Interviewer: What is the target, and where does the antibody sit?

Designer: It is a helix-turn-helix DNA binding protein, possibly just one domain of it. The site spans several helices and the loop joining two of them.

Interviewer: The target sequence is: MSSPTRELIEIQLGATKRKSLTGLVRQGRQAGHGWRKIADAVSRESGIPVSHTTIARWFENEAVTS

The starting antibody Fv is: VH: QVQLVQSGAEVKKPGSSVKVSCKASGGTLSNQYISWVRQAPGQGLEWMGGILTNPGVANYAQKFQGRVTITADESTSTAYMELSSLRSEDTAVYYCARFEFDDDSDDDDEIGFKMIWGQGTTVTVSS VL: QSALTQPASVSASPGQSITISCTGTSSDVDRIDDVSWYQQHPGKAPKLLIFDTSYRISGVSHRFSGSKSGNTASLTISGLQAEDEADYYCASFSEKEPLVFGTGTKVTVL

In silico complex, binder last:
Amino acid sequence: MSSPTRELIEIQLGATKRKSLTGLVRQGRQAGHGWRKIADAVSRESGIPVSHTTIARWFENEAVTS
Amino acid sequence: QVQLVQSGAEVKKPGSSVKVSCKASGGTLSNQYISWVRQAPGQGLEWMGGILTNPGVANYAQKFQGRVTITADESTSTAYMELSSLRSEDTAVYYCARFEFDDDSDDDDEIGFKMIWGQGTTVTVSS
Amino acid sequence: QSALTQPASVSASPGQSITISCTGTSSDVDRIDDVSWYQQHPGKAPKLLIFDTSYRISGVSHRFSGSKSGNTASLTISGLQAEDEADYYCASFSEKEPLVFGTGTKVTVL
């Protein structure tokens, strides 16, 4: 269940960067980055600002921790 | 530095449409999300919608769904917002805005970006 | 329709501090996550001051600070100056829209 804003981010990442939101988050987590740095990366790559709390909320119950 | 330059003021009759343009200069619209925000006299800011310029995908606030159309033309670096079935309540200043991200920072505590706003376009709807 | 409520106006004398609240609903529709704060002088476009609750945008005076407690975000302006007389808006992310503005607060410097 995704928000319209999350869907826009996925559209932009997929269309222009051939990336996924989950992929970017996993990459950041594996690099040891906190949620603020991950949110910054998602914002820059998609052109849509997103806060660290929002990114964390989207993924807090998902299996992307590894 | 990128600037957003909007089209000039408009005086419209109820029932008509208005199309406001927002041209990027000093940069491109590629990979940009352009927002449209309006403000009626003496009132607050109201987000209307936005567009991902590269794939040309727009989204809209529920209040404006069905009356607003947001488009972009990358070849001219210009975004457009068209509002139809105008009413007196649509009298407002209309802004376009985008996010500009600073160069990457080494600090984990820095999240670098700012908003670039157009100068605003006054639309007056009167009979 | 805004889910973020602010006081209509706040006033204080130069040198004093003020705090502007921004409260979201506790309904299942919208709630405050992290807020941004915008300053708008008459006749001008808004200016972003604070992002992600408490992070100042580069170049913004350290007299501006943001915080959050529960479902209420706050902007504090310390050492109030005449130039701070403006309208202030909070904004937050919602599940439906990437930018939802608060009702706005007019700050008057006495």

How should we read the trials?

Designer: Every structure and every shift in binding is a computed prediction that no measurement has checked. Numbering runs sequentially along each chain. Antibody residues carry VH or VL, and the rest are the target's. Each trial modifies the incumbent, the best design so far, and is compared with it.

Interviewer: What comes of VH Y33R, VH F99V, VH D103Y and VL Y55F?

Designer: In order, the old residues touch I48, P49, R44 (faintly) and R36. The variant is predicted to bind worse. It has no reliable pose, so contacts cannot explain why.

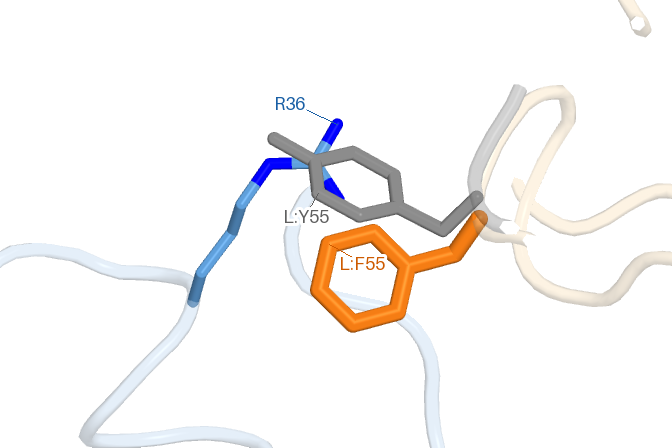
VL Y55F near target R36, overlaid on the earlier pose, with the old side chain gray, the new one orange and the target blue. These views use one predicted model apiece and draw its polar contacts as dashes; some don't hold up in repeat predictions, and the text doesn't count them.

Interviewer: And VH P55V with VH D102T?

Designer: The proline rests on A15, and the aspartate's backbone hydrogen-bonds to R44. This pair is expected to enhance affinity and is carried forward. Threonine keeps the backbone bond, while valine only brushes I11 and A15. New hydrogen bonds join VH N54 to Q12, VL D34 to T54 and VL D52 to the H52 backbone, suggesting that the interface settles differently.

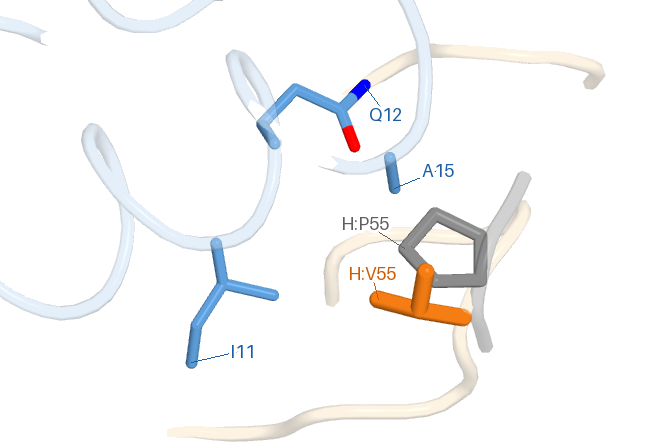
VH P55V beside target I11, Q12 and A15.

Interviewer: What about VH N31S, VH F101V and VL F93Y?

Designer: VH N31 lies against T16, VH F101 covers S43, R44 and G47, and VL F93 has no lasting contact. Weaker binding is predicted. Tyrosine reaches T5 and bonds to the P49 backbone, but serine only grazes the target and valine retains just R44. The smaller VH side chains probably give up useful packing.

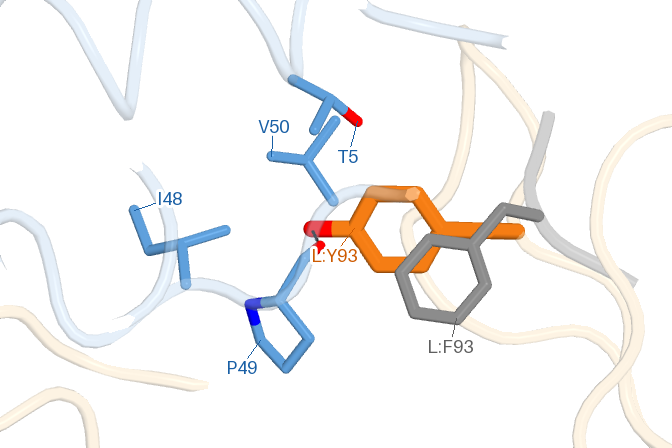
VL F93Y with target T5, I48, P49 and V50.

Interviewer: How do VH N54V, VH F101P, VL R31Y and VL E97D fare?

Designer: VH N54 hydrogen-bonds to Q12, and VH F101 covers the patch around R44. VL R31 has no stable partner, and VL E97 skims T5. These swaps are expected to hurt. Valine meets T16 in place of the Q12 bond, and proline hardly reaches R44, so losing the phenyl ring may again matter.

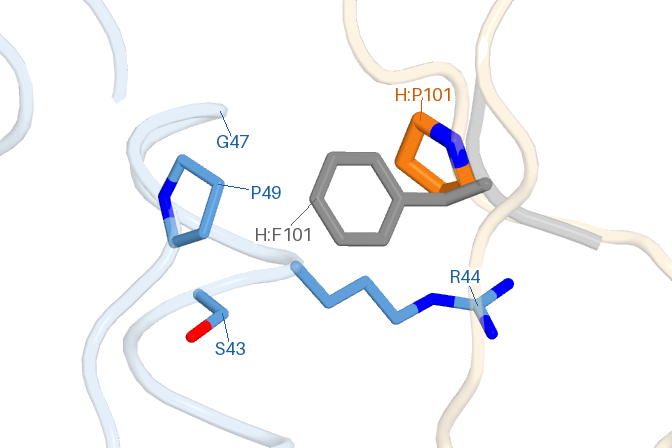
VH F101P with target S43, R44, G47 and P49.

Interviewer: Next come VH N54T, VH F99Y and VL S94D.

Designer: The asparagine bonds to Q12, the phenylalanine sits on P49, and the serine brushes T5. The variant is predicted to bind more tightly and becomes the incumbent. Threonine lies against T16, and the other two keep their partners. With the Q12 bond gone, along with the backbone bond from VH G112 to R44, the contacts don't explain the gain.

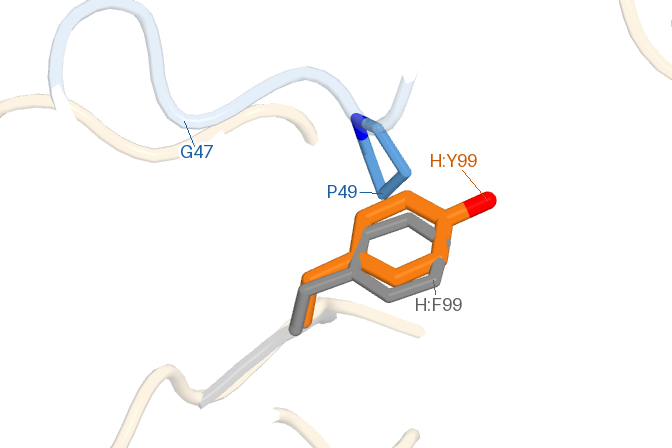
VH F99Y beside target G47 and P49.

Interviewer: What happens with VH L52Y, VH V57T, VH F101L and VL Y55F?

Designer: VH L52 nestles among L8, Q12 and I48, and VH V57 meets L8 and I11. VH F101 now also reaches P49, while VL Y55 leans on R36. Binding is predicted to be far worse. No dependable pose emerges, so disrupted hydrophobic packing is only a guess.

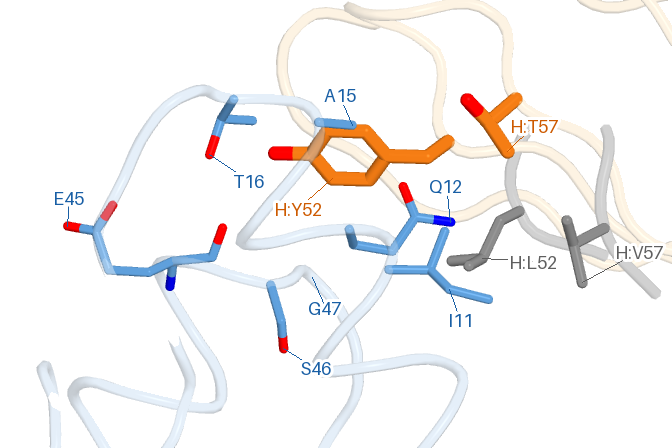
VH L52Y and VH V57T near target I11, Q12, A15 and S46.

Interviewer: And VH L52I, VL F51W, VL S54K and VL Y55V?

Designer: The leucine occupies that same niche. VL F51, a framework residue, lies along P49, V50 and S51, while VL S54 grazes R36 and VL Y55 rests on it. The set is expected to reduce affinity. Isoleucine trades I48 for I11, tryptophan keeps only P49, and valine scarcely meets R36. Lysine puts a positive charge beside that arginine, so repulsion may compound the lost packing, despite a new salt bridge from VL D52 to R36.

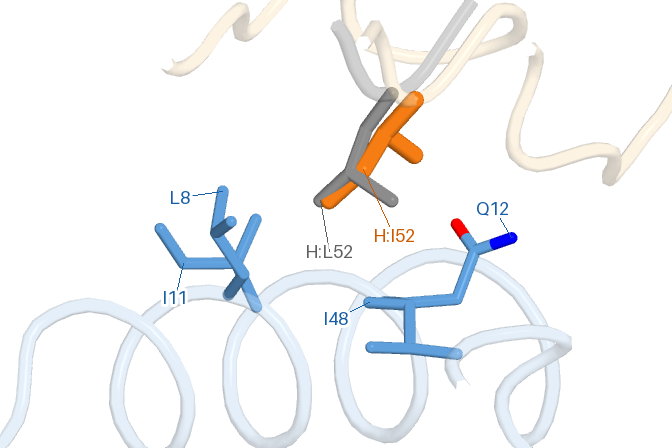
VH L52I among target L8, I11, Q12 and I48.

Interviewer: What of VH L52M, VH Y99H, VL F51H and VL D52A?

Designer: The leucine touches L8, Q12 and I48, both aromatics meet the P49 loop, and the aspartate touches S51 and hydrogen-bonds to H52. This variant is predicted to bind far more weakly. Methionine misses I48. VH H99 holds P49, but VL H51 only skims the loop, and alanine cannot bond to H52. Loosening several neighbouring contacts together probably accounts for the large drop.

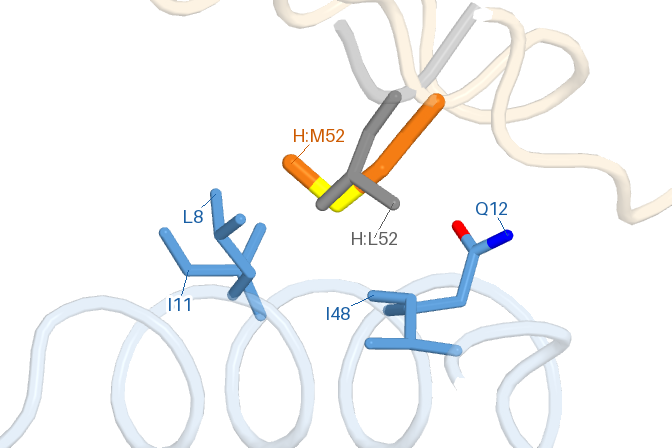
VH L52M with target L8, I11, Q12 and I48.

Interviewer: Suppose VH L52Y comes with VL E95A?

Designer: The leucine sits between L8 and I48, while the glutamate forms a salt bridge with R57 and a backbone bond to S3. The pair is expected to hurt. Tyrosine keeps leucine's partners and adds a bond to the S46 backbone, but alanine loses both polar links. That loss is a plausible cause, though tyrosine's bulk may contribute.

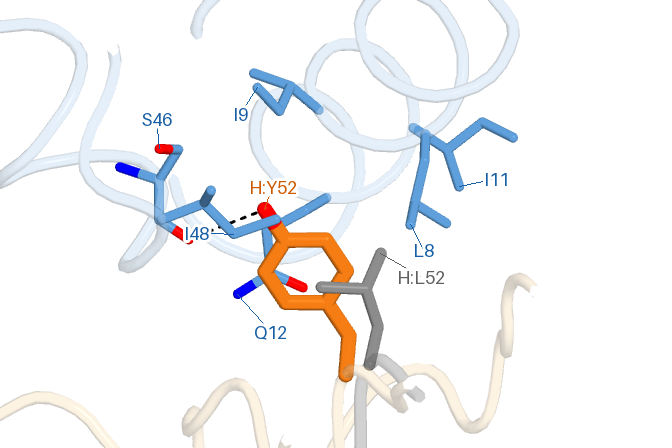
VH L52Y among target L8, Q12, S46 and I48.

Interviewer: How about VH N31R, VH Y99G, VH T102I and VL F51W?

Designer: VH N31 touches T16 and bonds through its backbone to Q12, as VH T102 does to R44. Both aromatics lie on the P49 loop. Much weaker binding is predicted. Both backbone bonds vanish, glycine makes no lasting contact, and tryptophan again keeps only P49. VH F113 also leaves P49, so the packing around that proline seems to unravel.

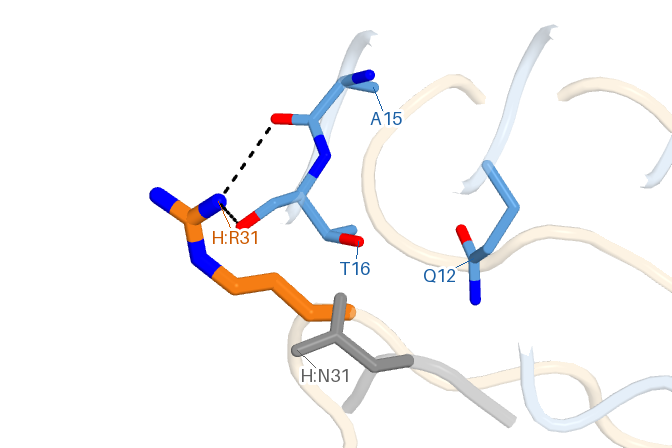
VH N31R beside target Q12, A15 and T16.

Interviewer: What do VL D34T, VL F51M and VL E95D do?

Designer: VL D34 hydrogen-bonds to T53 and T54, VL F51 spans P49 to S51, and VL E95 pairs with R57. The swaps are expected to reduce affinity. Threonine loses those bonds, methionine misses S51, and aspartate forms no salt bridge. It has glutamate's charge but is probably too short to reach.

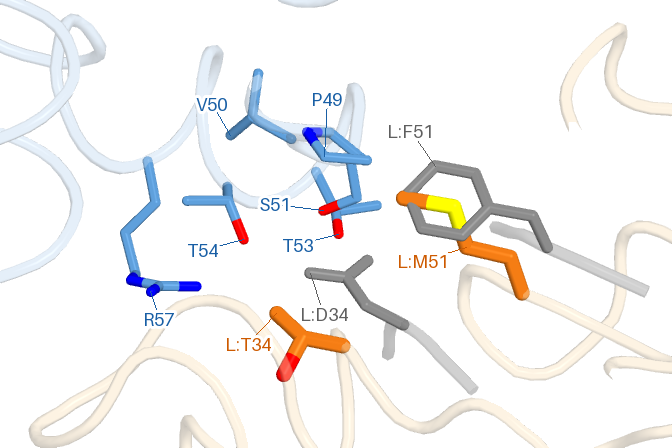
VL F51M and VL D34T with target P49, V50, S51, T53 and T54.

Interviewer: And VH L52N, VH V57F, VL F51L and VL D94T?

Designer: The two VH residues share L8, VL F51 lines the loop, and VL D94 brushes T5. The design is predicted to bind much worse, with no trustworthy pose. Polar asparagine may suit the greasy surface of L8 and I48 poorly, but nothing isolates it.

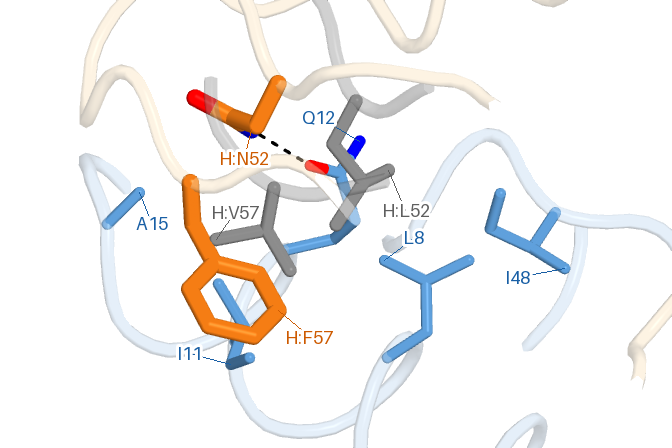
VH L52N and VH V57F near target L8, I11, Q12 and I48.

Interviewer: Where does VH V57I with VH Y99A land?

Designer: The valine touches L8 and I11, and the tyrosine touches P49. Predicted affinity is about unchanged, so the incumbent stays. Isoleucine keeps I11, and even alanine reaches P49. A ring seems dispensable here, unless the two swaps offset each other.

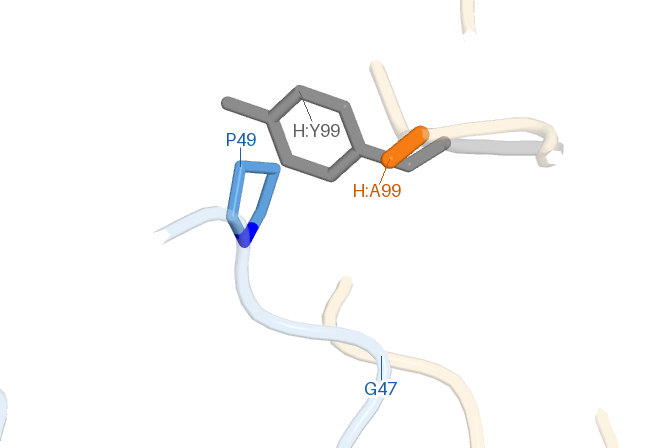
VH Y99A beside target G47 and P49.

Interviewer: What follows from VH L52T, VH D103E, VH F113H and VL Y55N?

Designer: The leucine fills its usual niche, VH D103 has a salt bridge with R44, VH F113 sits on P49, and VL Y55 meets R36. Together they are expected to hurt badly. Asparagine still touches R36, but threonine keeps only Q12, and glutamate and histidine lose steady contact. Shedding both hydrophobic packing and a charge pair is the likely cost.

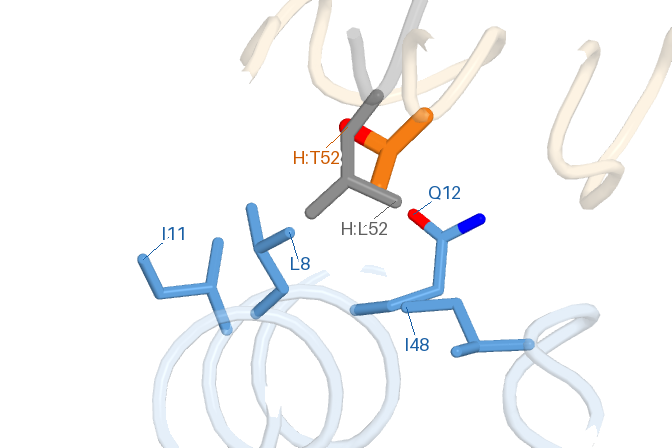
VH L52T among target L8, I11, Q12 and I48.

Interviewer: Then VH F113M, VL D30G, VL Y55Q and VL P98Q?

Designer: The phenylalanine rests on P49 and the tyrosine on R36. The aspartate has no stable partner, and the proline skims T5. This set is predicted to bind better, and all four swaps are kept. Methionine preserves the P49 contact, VL Q55 only grazes R36, and the other two make no lasting contact. VL D52 gains a salt bridge and backbone bond to R36, and VL E97 bonds to S3. These links may help, although the R36 pair also appears in losing variants.

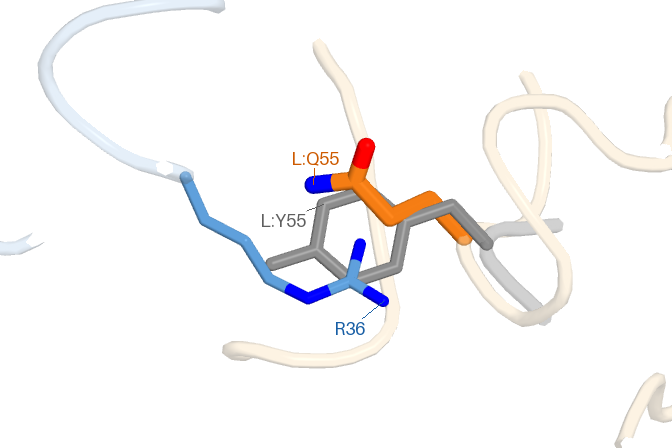
VL Y55Q beside target R36.

Interviewer: What about VH N31D, VL T53V, VL Q55S and VL F93D?

Designer: VH N31 engages Q12 and T16, VL Q55 brushes R36, and the other two lack steady partners. Tighter binding is predicted, making this the incumbent. VH D31 keeps both contacts, serine hydrogen-bonds to R36, valine grazes it, and VL D93 stays unengaged. Elsewhere, VH I111 meets D40 and VL D33 adds a backbone bond to target T53, while VL D34 releases S51. The new bonds may contribute, but no single swap can take the credit.

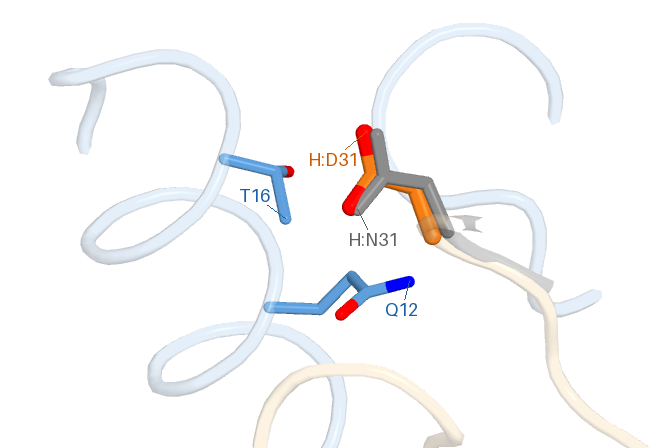
VH N31D with target Q12 and T16.

Interviewer: And VH Y33R, VH F101L and VH G112P?

Designer: The tyrosine lies on I48, the phenylalanine covers S43, R44 and G47, and the glycine skims R44. The trio is expected to reduce affinity sharply, and its pose is uncertain. Charge beside I48, a lost ring or a stiffened loop could each be responsible.

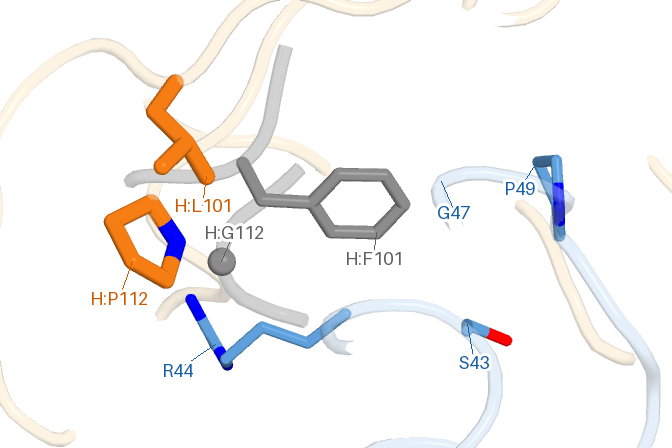
VH F101L and VH G112P, overlaid on the earlier pose, near target S43, R44, G47 and P49.

Interviewer: Which design comes out best?

Designer: The one from the sixteenth trial, which is predicted to bind far better than the start and has a confidently modelled interface. Its VH carries N31D, N54T, P55V, F99Y, D102T and F113M, and its VL carries D30G, T53V, Y55S, F93D, S94D and P98Q.

Its sequence is: VH: QVQLVQSGAEVKKPGSSVKVSCKASGGTLSDQYISWVRQAPGQGLEWMGGILTTVGVANYAQKFQGRVTITADESTSTAYMELSSLRSEDTAVYYCARYEFTDDSDDDDEIGMKMIWGQGTTVTVSS VL: QSALTQPASVSASPGQSITISCTGTSSDVGRIDDVSWYQQHPGKAPKLLIFDVSSRISGVSHRFSGSKSGNTASLTISGLQAEDEADYYCASDDEKEQLVFGTGTKVTVL

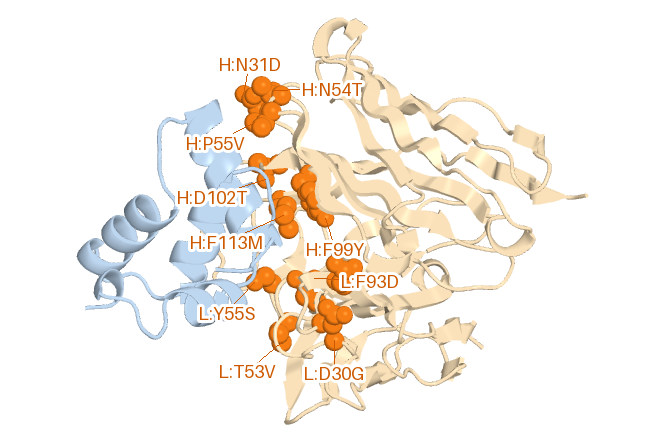
The whole final complex, with the target pale blue, the binder pale orange and side chains that differ from the start as orange spheres.

Interviewer: So what does this target want from a binder?

Designer: The predictions favor a hydrophobic centre. Leucine at VH 52 covers L8 and I48, supported by VH Y33 and VH V57. Phenylalanine suits VH 101, over S43, R44 and G47, and VL 51, along P49 to S51. Nonpolar methionine or phenylalanine at VH 113 holds P49, while VH 99 appears more tolerant.

Around that centre, they favor acids facing the target's arginines: VL D52 at R36, VL D33 at R57 and VH D104 at R44. Hydrogen bonds complete the rim, from VL D52 to H52, VL S55 to R36, and VL E97 to S3, T5 and W58.

They argue against replacing VH Y33, VH L52, VH F101 or VL F51, shortening VL E95, removing the acid at VL 52, or putting positive charge beside R36. Every such variant is predicted to bind worse, though each carries other swaps too, so these warnings remain inferences.